Biochemist: The target is a WXG100 family type VII secretion target, with this sequence: MSQAIVNPTELRRFANNLRQFNADLEERMKSLSSQLQNLHATWRDQEHQKFVEDFEHQIKAIGHFIEATNEHAPFLLRKAERIEDYLQQR

The starting minibinder is: SEDEKEIAKAYEALLQIFKDQLQALKYFLEKVEDHKDPDKVKEIKKKIEEAEKALAEFSRKIGKGEGVAEALFSVIDIFTSIFADLFKILESIS

A model of the two together, with the target as the first chain:
């Protein structure tokens, strides 16, 4: 009966994916924020206050999500390293 | 307007980022599912199905231009929940 070990290559692959995902999210949120700032400057006379408040909530929520997810990639890399060291049997 | 179309493009880019990440999650879960509690894996697979539905709803709301913020929050919530469950399982690997 074999006891399976998580493949460290797959852990590293997912860690790299998470870092790219977070970087892409951050870049898109900066782009969206900039576009809404441009609209805000144009729409100063309109009833856009609730829209701005909803958007600020979205920015904050994604920011918290990114912060939480940033911890995941280093965790995966550390686990991969420990498994690799074990497999080398040094 | 032109500005509204640019915002929709930004939301579509976010949608695609989450759709791609869901595929990466499905792939990774397949690579670790034999090492984990079957009940927890089944729970995560159920949440992945919920994420697919949330992404479809987000896409539909971007097209309507209404309710987009709430749909995005639903996507964020389910991804947060999936990551929490997945990483709790991974913490248990010695």
């Amino acid at each position: 009966m074999s006891q399976a070990i998580v493949n460290p290559t797959e852990l590293r692959r997912f860690a790299n994916n998470l870092r790219q995902f977070n970087a892409d999210l951050e870049e898109r949120m900066k782009s969206l924020s900039s576009q809404l700032q441009n609209l805000h400057a144009t729409w100063r006379d309109q009833e856009h206050q609730k829209f701005v408040e909803d958007f600020e909530h979205q920015i904050k929520a994604i920011g918290h999500f990114i912060e939480a997810t940033n911890e995941h990639a280093p965790f995966l890399l550390r686990k991969a390293e420990r498994i690799e060291d074990y497999l080398q049997q040094r | 307007s032109e500005d509204e179309k640019e915002i929709a493009k930004a939301y579509e880019a976010l949608l695609q980022i989450f759709k791609d990440q869901l595929q990466a999650l499905k792939y990774f879960l397949e690579k670790v599912e034999d090492h984990k509690d079957p009940d927890k894996v089944k729970e995560i697979k159920k949440k992945i199905e919920e994420a697919e539905k949330a992404l479809a709803e987000f896409s539909r709301k971007i097209g309507k231009g209404e309710g987009v913020a709430e749909a995005l929050f639903s996507v964020i919530d389910i991804f947060t929940s999936i990551f929490a469950d997945l990483f709790k399982i991974l913490e248990s690997i010695s």

Structural biologist: All structures and changes in binding here are computed predictions, unconfirmed by experiment.

Biochemist: What happens with Q21->N and H35->A in the binder?

Structural biologist: The pair is predicted to diminish binding, so the start remains the incumbent. In helix 1, the shorter asparagine still touches target F21 but loses the hydrogen bond to target N17. In the loop, alanine gives up histidine's contacts with target A4, I5 and V6, including hydrogen bonds to their backbone. Either loss could matter.

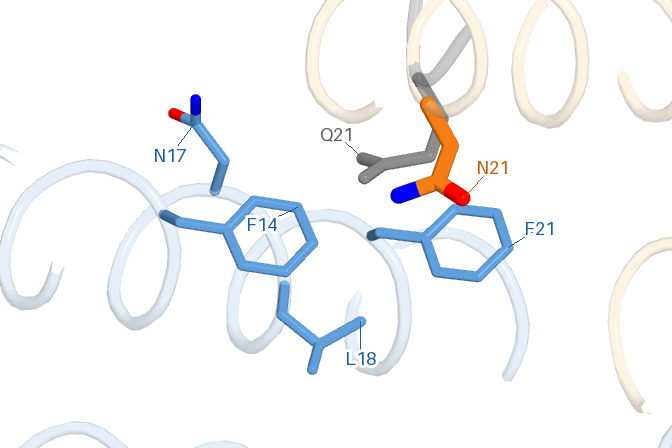
Q21->N is shown near target N17 and F21, with the old side chain gray, the new one orange and target residues blue. The close-ups each come from a single predicted structure, whose polar contacts are dashed; some don't hold up in repeat predictions, and the text doesn't count them.

Biochemist: And F18->Y, Q21->H and F79->V?

Structural biologist: That variant scores far below the start and is dropped. Binder F18 in helix 1 lay against target F21, L25 and F65, and binder F79 in helix 3 also met F65. Adding polarity and removing bulk may spoil this hydrophobic patch, but the variant cannot be placed reliably, so its contacts are unknown.

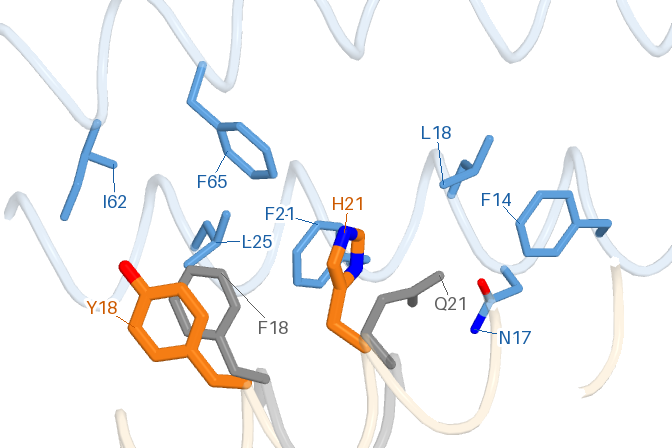
Q21->H and F18->Y are overlaid on the earlier design's pose, near target N17, F21, L25 and F65.

Biochemist: What about A10->N with S94->N?

Structural biologist: This is predicted to boost binding and becomes the incumbent. In helix 1, alanine touched only target L32; asparagine keeps that contact and hydrogen-bonds to target R28 and Q35. Binder D3 also gains a hydrogen bond to target W43. The terminal N94 merely grazes target K79 and I83, so position 10 seems the likelier contributor, though the swaps came together.

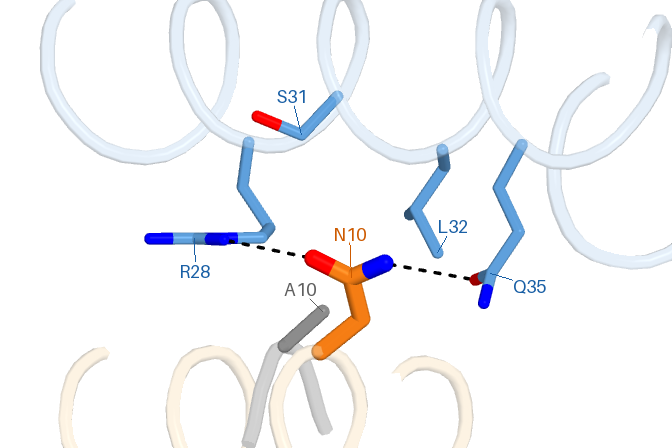
A10->N is shown with target R28, S31, L32 and Q35.

Biochemist: How do Q21->N, A69->T and F87->V fare?

Structural biologist: The calculation favors them, and they are carried into the new incumbent. In helix 3, threonine's hydroxyl adds a hydrogen bond to target Q58. Valine keeps target H72 and F75 but loses the ring's reach to F14, L18 and L76. Binder N21 again gives up the bond to target N17. The new polar contact may outweigh these losses, but no swap is isolated.

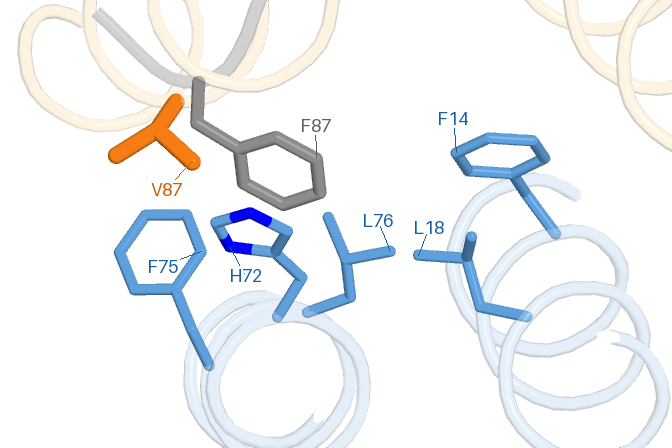
F87->V appears among target F14, L18, H72, F75 and L76.

Biochemist: What do A13->V and I17->L do?

Structural biologist: Predicted binding is about the same, so the incumbent stays. In helix 1, valine touches target R28 as alanine did. Leucine loses R28 but holds target F21, D24 and L25, which may be enough to keep that surface covered.

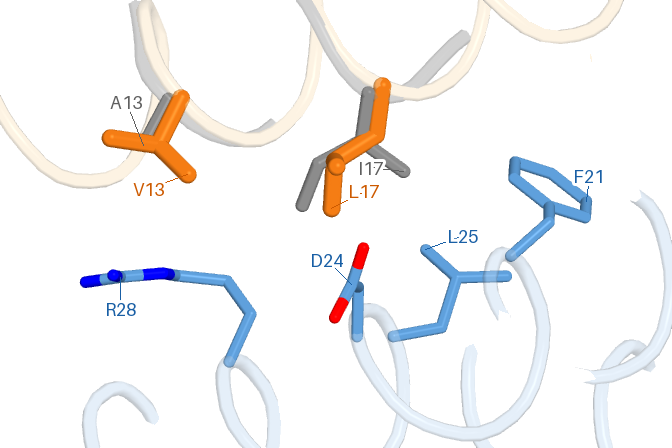
I17->L and A13->V are drawn beside target F21, D24, L25 and R28.

Biochemist: And E6->L, K46->A and L90->I?

Structural biologist: They score level with the incumbent and are not kept. Position 6 still touches target Q35, while position 46, in helix 2, makes no lasting contact either way. In helix 3, isoleucine retains target L11 and F75, trading a backbone hydrogen bond to K79 for packing against L76 and K79, apparently an even exchange.

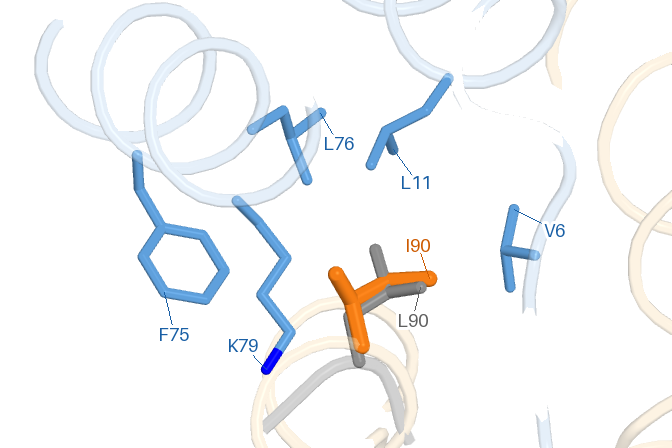
L90->I is shown with target L11, F75, L76 and K79.

Biochemist: What if L90->I comes with E91->K?

Structural biologist: The calculation sees little difference, and the incumbent stands. Isoleucine makes the same trade, and lysine rests against target F75 as glutamate did. That contact may depend on the side chain's carbon stem more than its charge.

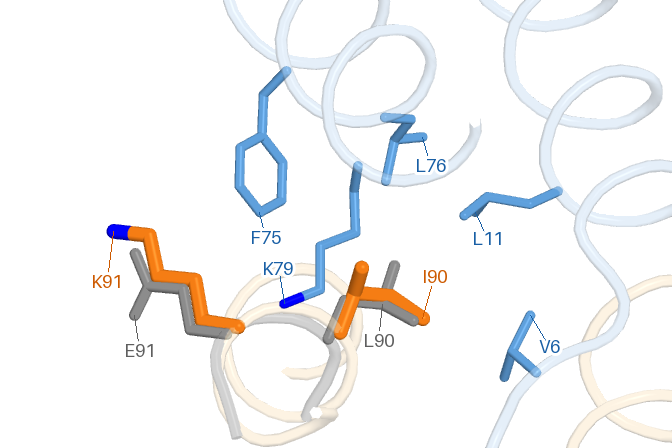
L90->I and E91->K appear near target L11, F75, L76 and K79.

Biochemist: How about E4->K and F28->M?

Structural biologist: That is a poorer predicted binder, so it is set aside. In helix 1, phenylalanine spanned target E10, L11 and F14, whereas methionine reaches only F14. Lysine loses glutamate's contact with target W43, and binder D3 lets go of W43 too. Both ends of the helix lose contacts, and either could be responsible.

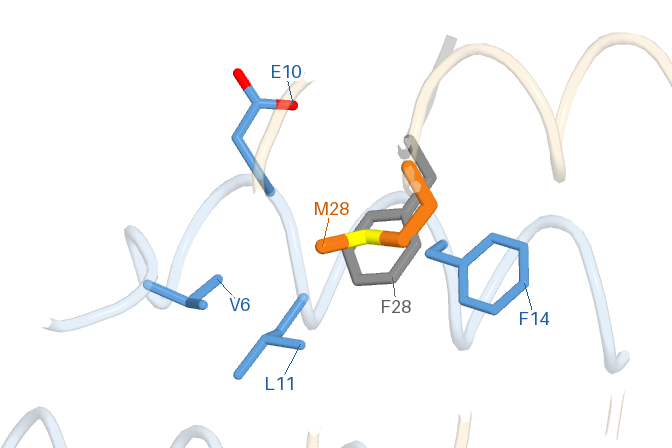
F28->M is drawn with target V6, E10, L11 and F14.

Biochemist: What comes of N10->T, Y11->N and L90->I?

Structural biologist: They are strongly disfavored by the calculation. Threonine keeps the hydrogen bond to target Q35 but not the one to R28. Binder Y11 lay against target F55 and hydrogen-bonded to Q58, while the small asparagine only brushes target L32. Since L90->I was tolerated in other company, I suspect the helix 1 swaps.

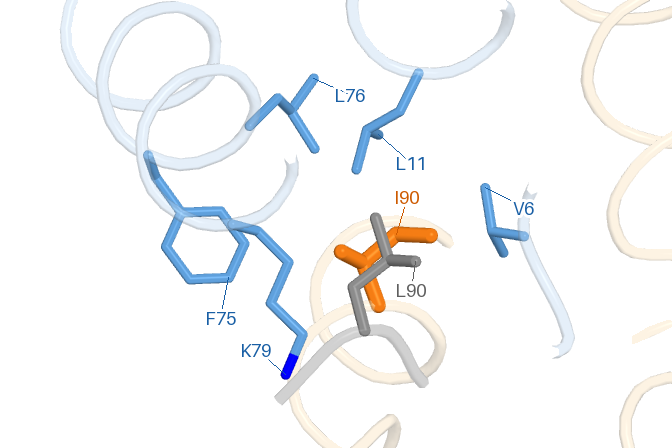
L90->I is shown beside target L11, F75, L76 and K79.

Biochemist: And Y11->N with I17->L and L25->H?

Structural biologist: This variant scores below the incumbent. Asparagine preserves the hydrogen bond to target Q58 here, but lacks tyrosine's packing against target F55, suggesting that the ring matters. Leucine again loses target R28. Histidine still meets target F14, though its polarity may suit that aromatic neighbor less well.

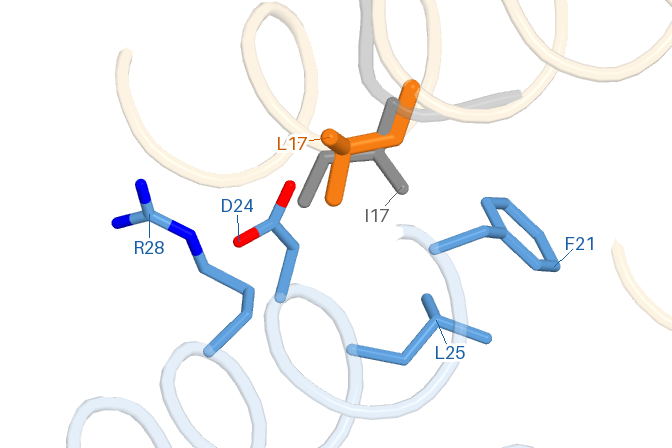
I17->L appears with target F21, D24, L25 and R28.

Biochemist: What about N10->A with I17->L?

Structural biologist: The pair is predicted to diminish binding greatly. Alanine keeps only target L32, losing the hydrogen bonds to R28 and Q35, and binder D3 loses bonds to target Q35 and W43. I17->L was tolerated alongside A13->V, which points toward the missing amide. Still, both swaps withdraw from target R28, so their effects may compound.

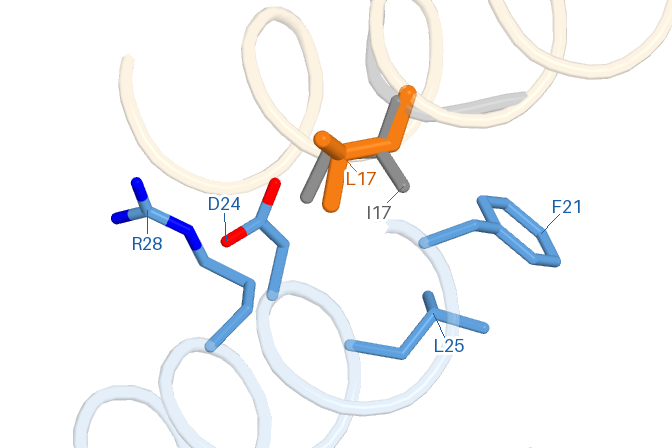
I17->L is drawn against target F21, D24, L25 and R28.

Biochemist: How do E2->Q, E6->L and I7->F turn out?

Structural biologist: They roughly tie with the incumbent, which stays. At the start of helix 1, position 2 remains off the interface and leucine picks up target L39. Phenylalanine keeps target Q35, L39 and F51, exchanging W43 for L36 and F55. Binder D3 also changes partners, so this end seems able to rearrange without net benefit.

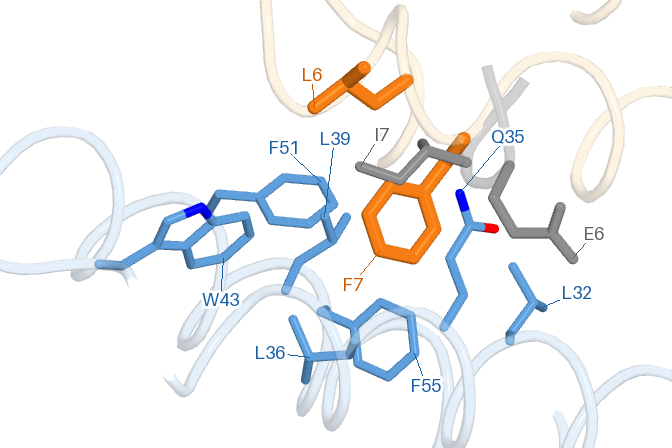
I7->F and E6->L are shown among target Q35, L36, L39, W43, F51 and F55.

Biochemist: And I7->F with I17->L and A24->N?

Structural biologist: The calculation disfavors that combination. Phenylalanine again gains target F55 and loses W43, leucine loses target R28, and binder D3 and E4 loosen their hold on W43. Asparagine at 24 touches target F14 and N17 just as alanine did. It may be too large or polar there, but the contacts don't settle the cause.

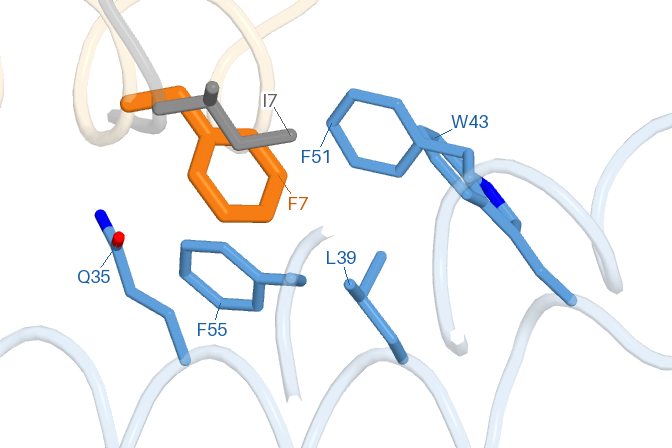
I7->F appears beside target Q35, L39, W43, F51 and F55.

Biochemist: What do L25->M, K36->R and E91->A give?

Structural biologist: Predicted binding hardly moves, and none is adopted. Methionine preserves the hydrophobic contact with target F14. In the loop, arginine forms new hydrogen bonds to target Q3 and the backbone of A4. Alanine takes over binder L90's backbone bond to target K79, but both residues leave target F75, perhaps cancelling the gain.

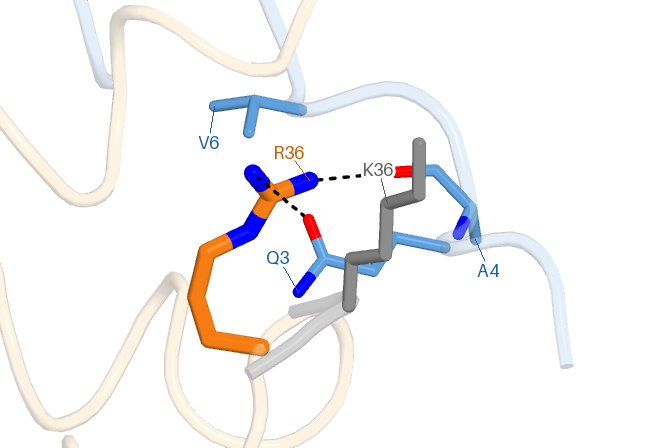
K36->R is shown near target Q3, A4 and V6.

Biochemist: How about A13->L, F18->I and E91->D?

Structural biologist: This is a much poorer predicted binder. Phenylalanine filled the space among target F21, L25 and F65, whereas isoleucine scarcely reaches F21. Leucine still meets target R28, and the short aspartate only skims target F75 and K79. An underfilled hydrophobic patch is a plausible cause, though the other swaps may contribute.

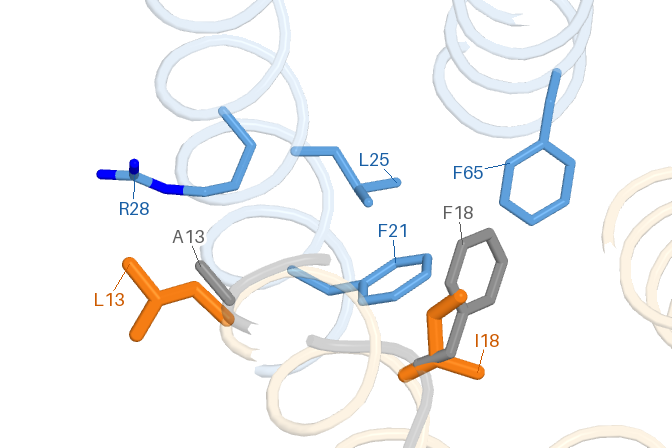
F18->I and A13->L are drawn with target F21, L25, R28 and F65.

Biochemist: And F83->Y with I93->W?

Structural biologist: The calculation has no real preference, so the incumbent remains. In helix 3, tyrosine keeps target L18 and H72, gains F14, and loses F21, F65 and T69, so a different ring seems acceptable. In the terminal loop, tryptophan reproduces isoleucine's contact with target V6 and backbone bond to K79.

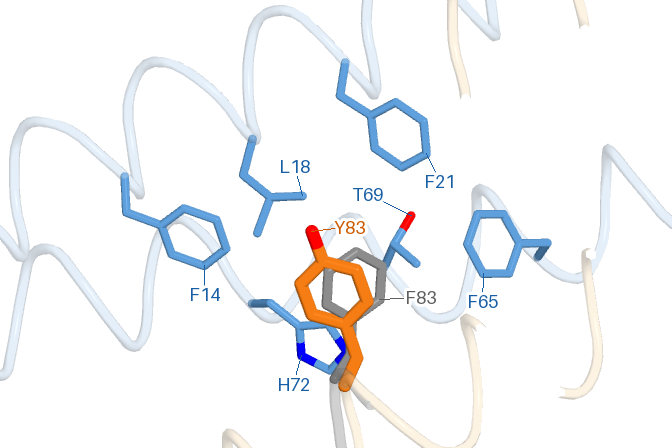
F83->Y appears among target F14, L18, F21, F65, T69 and H72.

Biochemist: What happens with D3->I, L14->I and F18->W?

Structural biologist: They score about even with the incumbent and are not retained. Isoleucine at 3 replaces aspartate's hydrogen bonds to target Q35, N38, T42 and W43 with packing in the same area. Position 14 shifts from target I62 to L25, R28 and L32. Tryptophan loses target L25 but still bridges F21 and F65, perhaps the main job of that position.

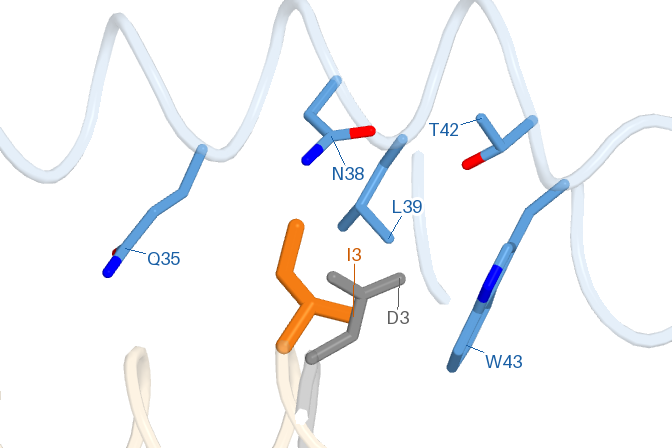
D3->I is shown with target Q35, N38, L39, T42 and W43.

Biochemist: And F18->M, D34->E and F83->I?

Structural biologist: These are predicted to diminish binding sharply. Methionine holds target F21 but loses L25 and F65. Isoleucine keeps target L18, F65 and H72 but loses F21 and T69. Loop position 34 has no stable contact before or after, so removing the rings from the hydrophobic center is the likelier explanation.

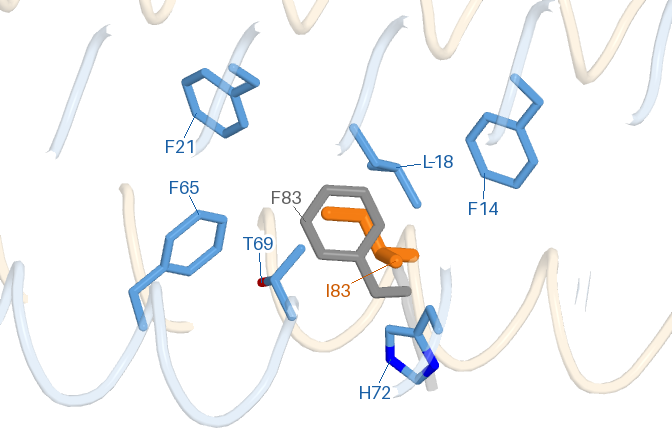
F83->I is drawn beside target L18, F21, F65, T69 and H72.

Biochemist: What about N10->Q with D34->P?

Structural biologist: Predicted binding is essentially unchanged, and the incumbent holds. Glutamine keeps the hydrogen bond to target R28 and bonds to the backbone of S31 in place of Q35. Proline stays clear of the target. A longer amide seems to serve, possibly because it still engages R28.

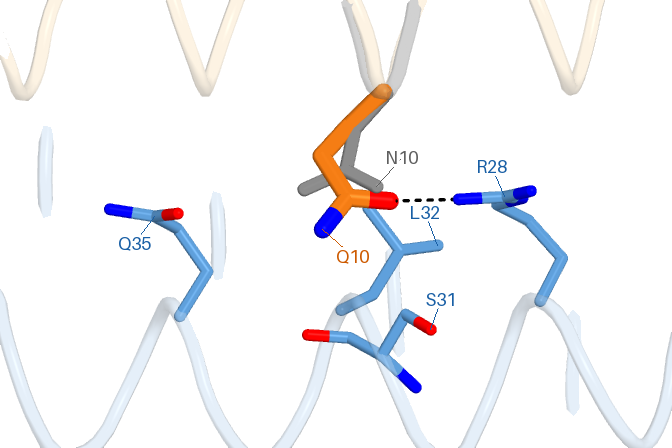
N10->Q appears with target R28, S31, L32 and Q35.

Biochemist: Which design comes out best overall?

Structural biologist: The incumbent carrying A10->N, Q21->N, A69->T, F87->V and S94->N. It scores above the start, and its interface is predicted with confidence. Its sequence is: SEDEKEIAKNYEALLQIFKDNLQALKYFLEKVEDHKDPDKVKEIKKKIEEAEKALAEFSRKIGKGEGVTEALFSVIDIFTSIFADLVKILESIN

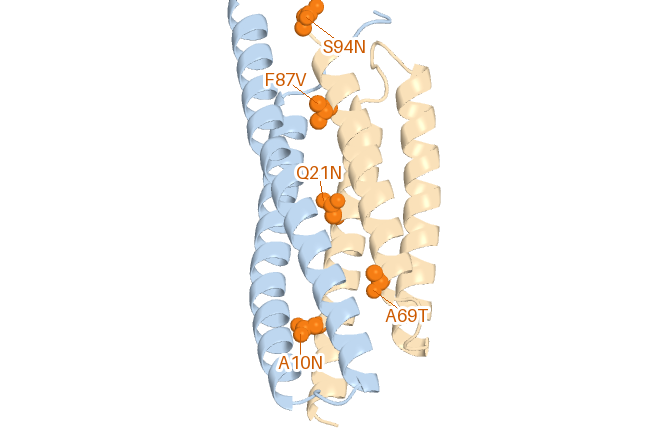
The final complex shows the target in pale blue and the binder in pale orange, with side chains that differ from the start as orange spheres.

Biochemist: So what does this target want from a binder?

Structural biologist: The predictions favor a hydrophobic face on helices 1 and 3, edged with hydrogen bonds, although each position's role is inferred from combined swaps. At the center, they favor aromatic rings at binder 18 and 83, against target L18, F21, L25 and F65. Phenylalanine suits both, with tryptophan tolerated at 18 and tyrosine at 83. Farther out, they favor binder Y11 against target F55 and Q58, and binder F28 against target L11 and F14.

Among polar contacts, they favor an amide at binder 10 that reaches target R28, and possibly threonine at 69 for target Q58. Aliphatic side chains suit binder 17, 87 and 90, while 3, 6 and 93 accept some variety. The combinations to avoid, by these predictions, put alanine or threonine at 10, remove the rings at 11, 18, 28 or 83, or add polarity at 18 while changing 21 and shrinking 79.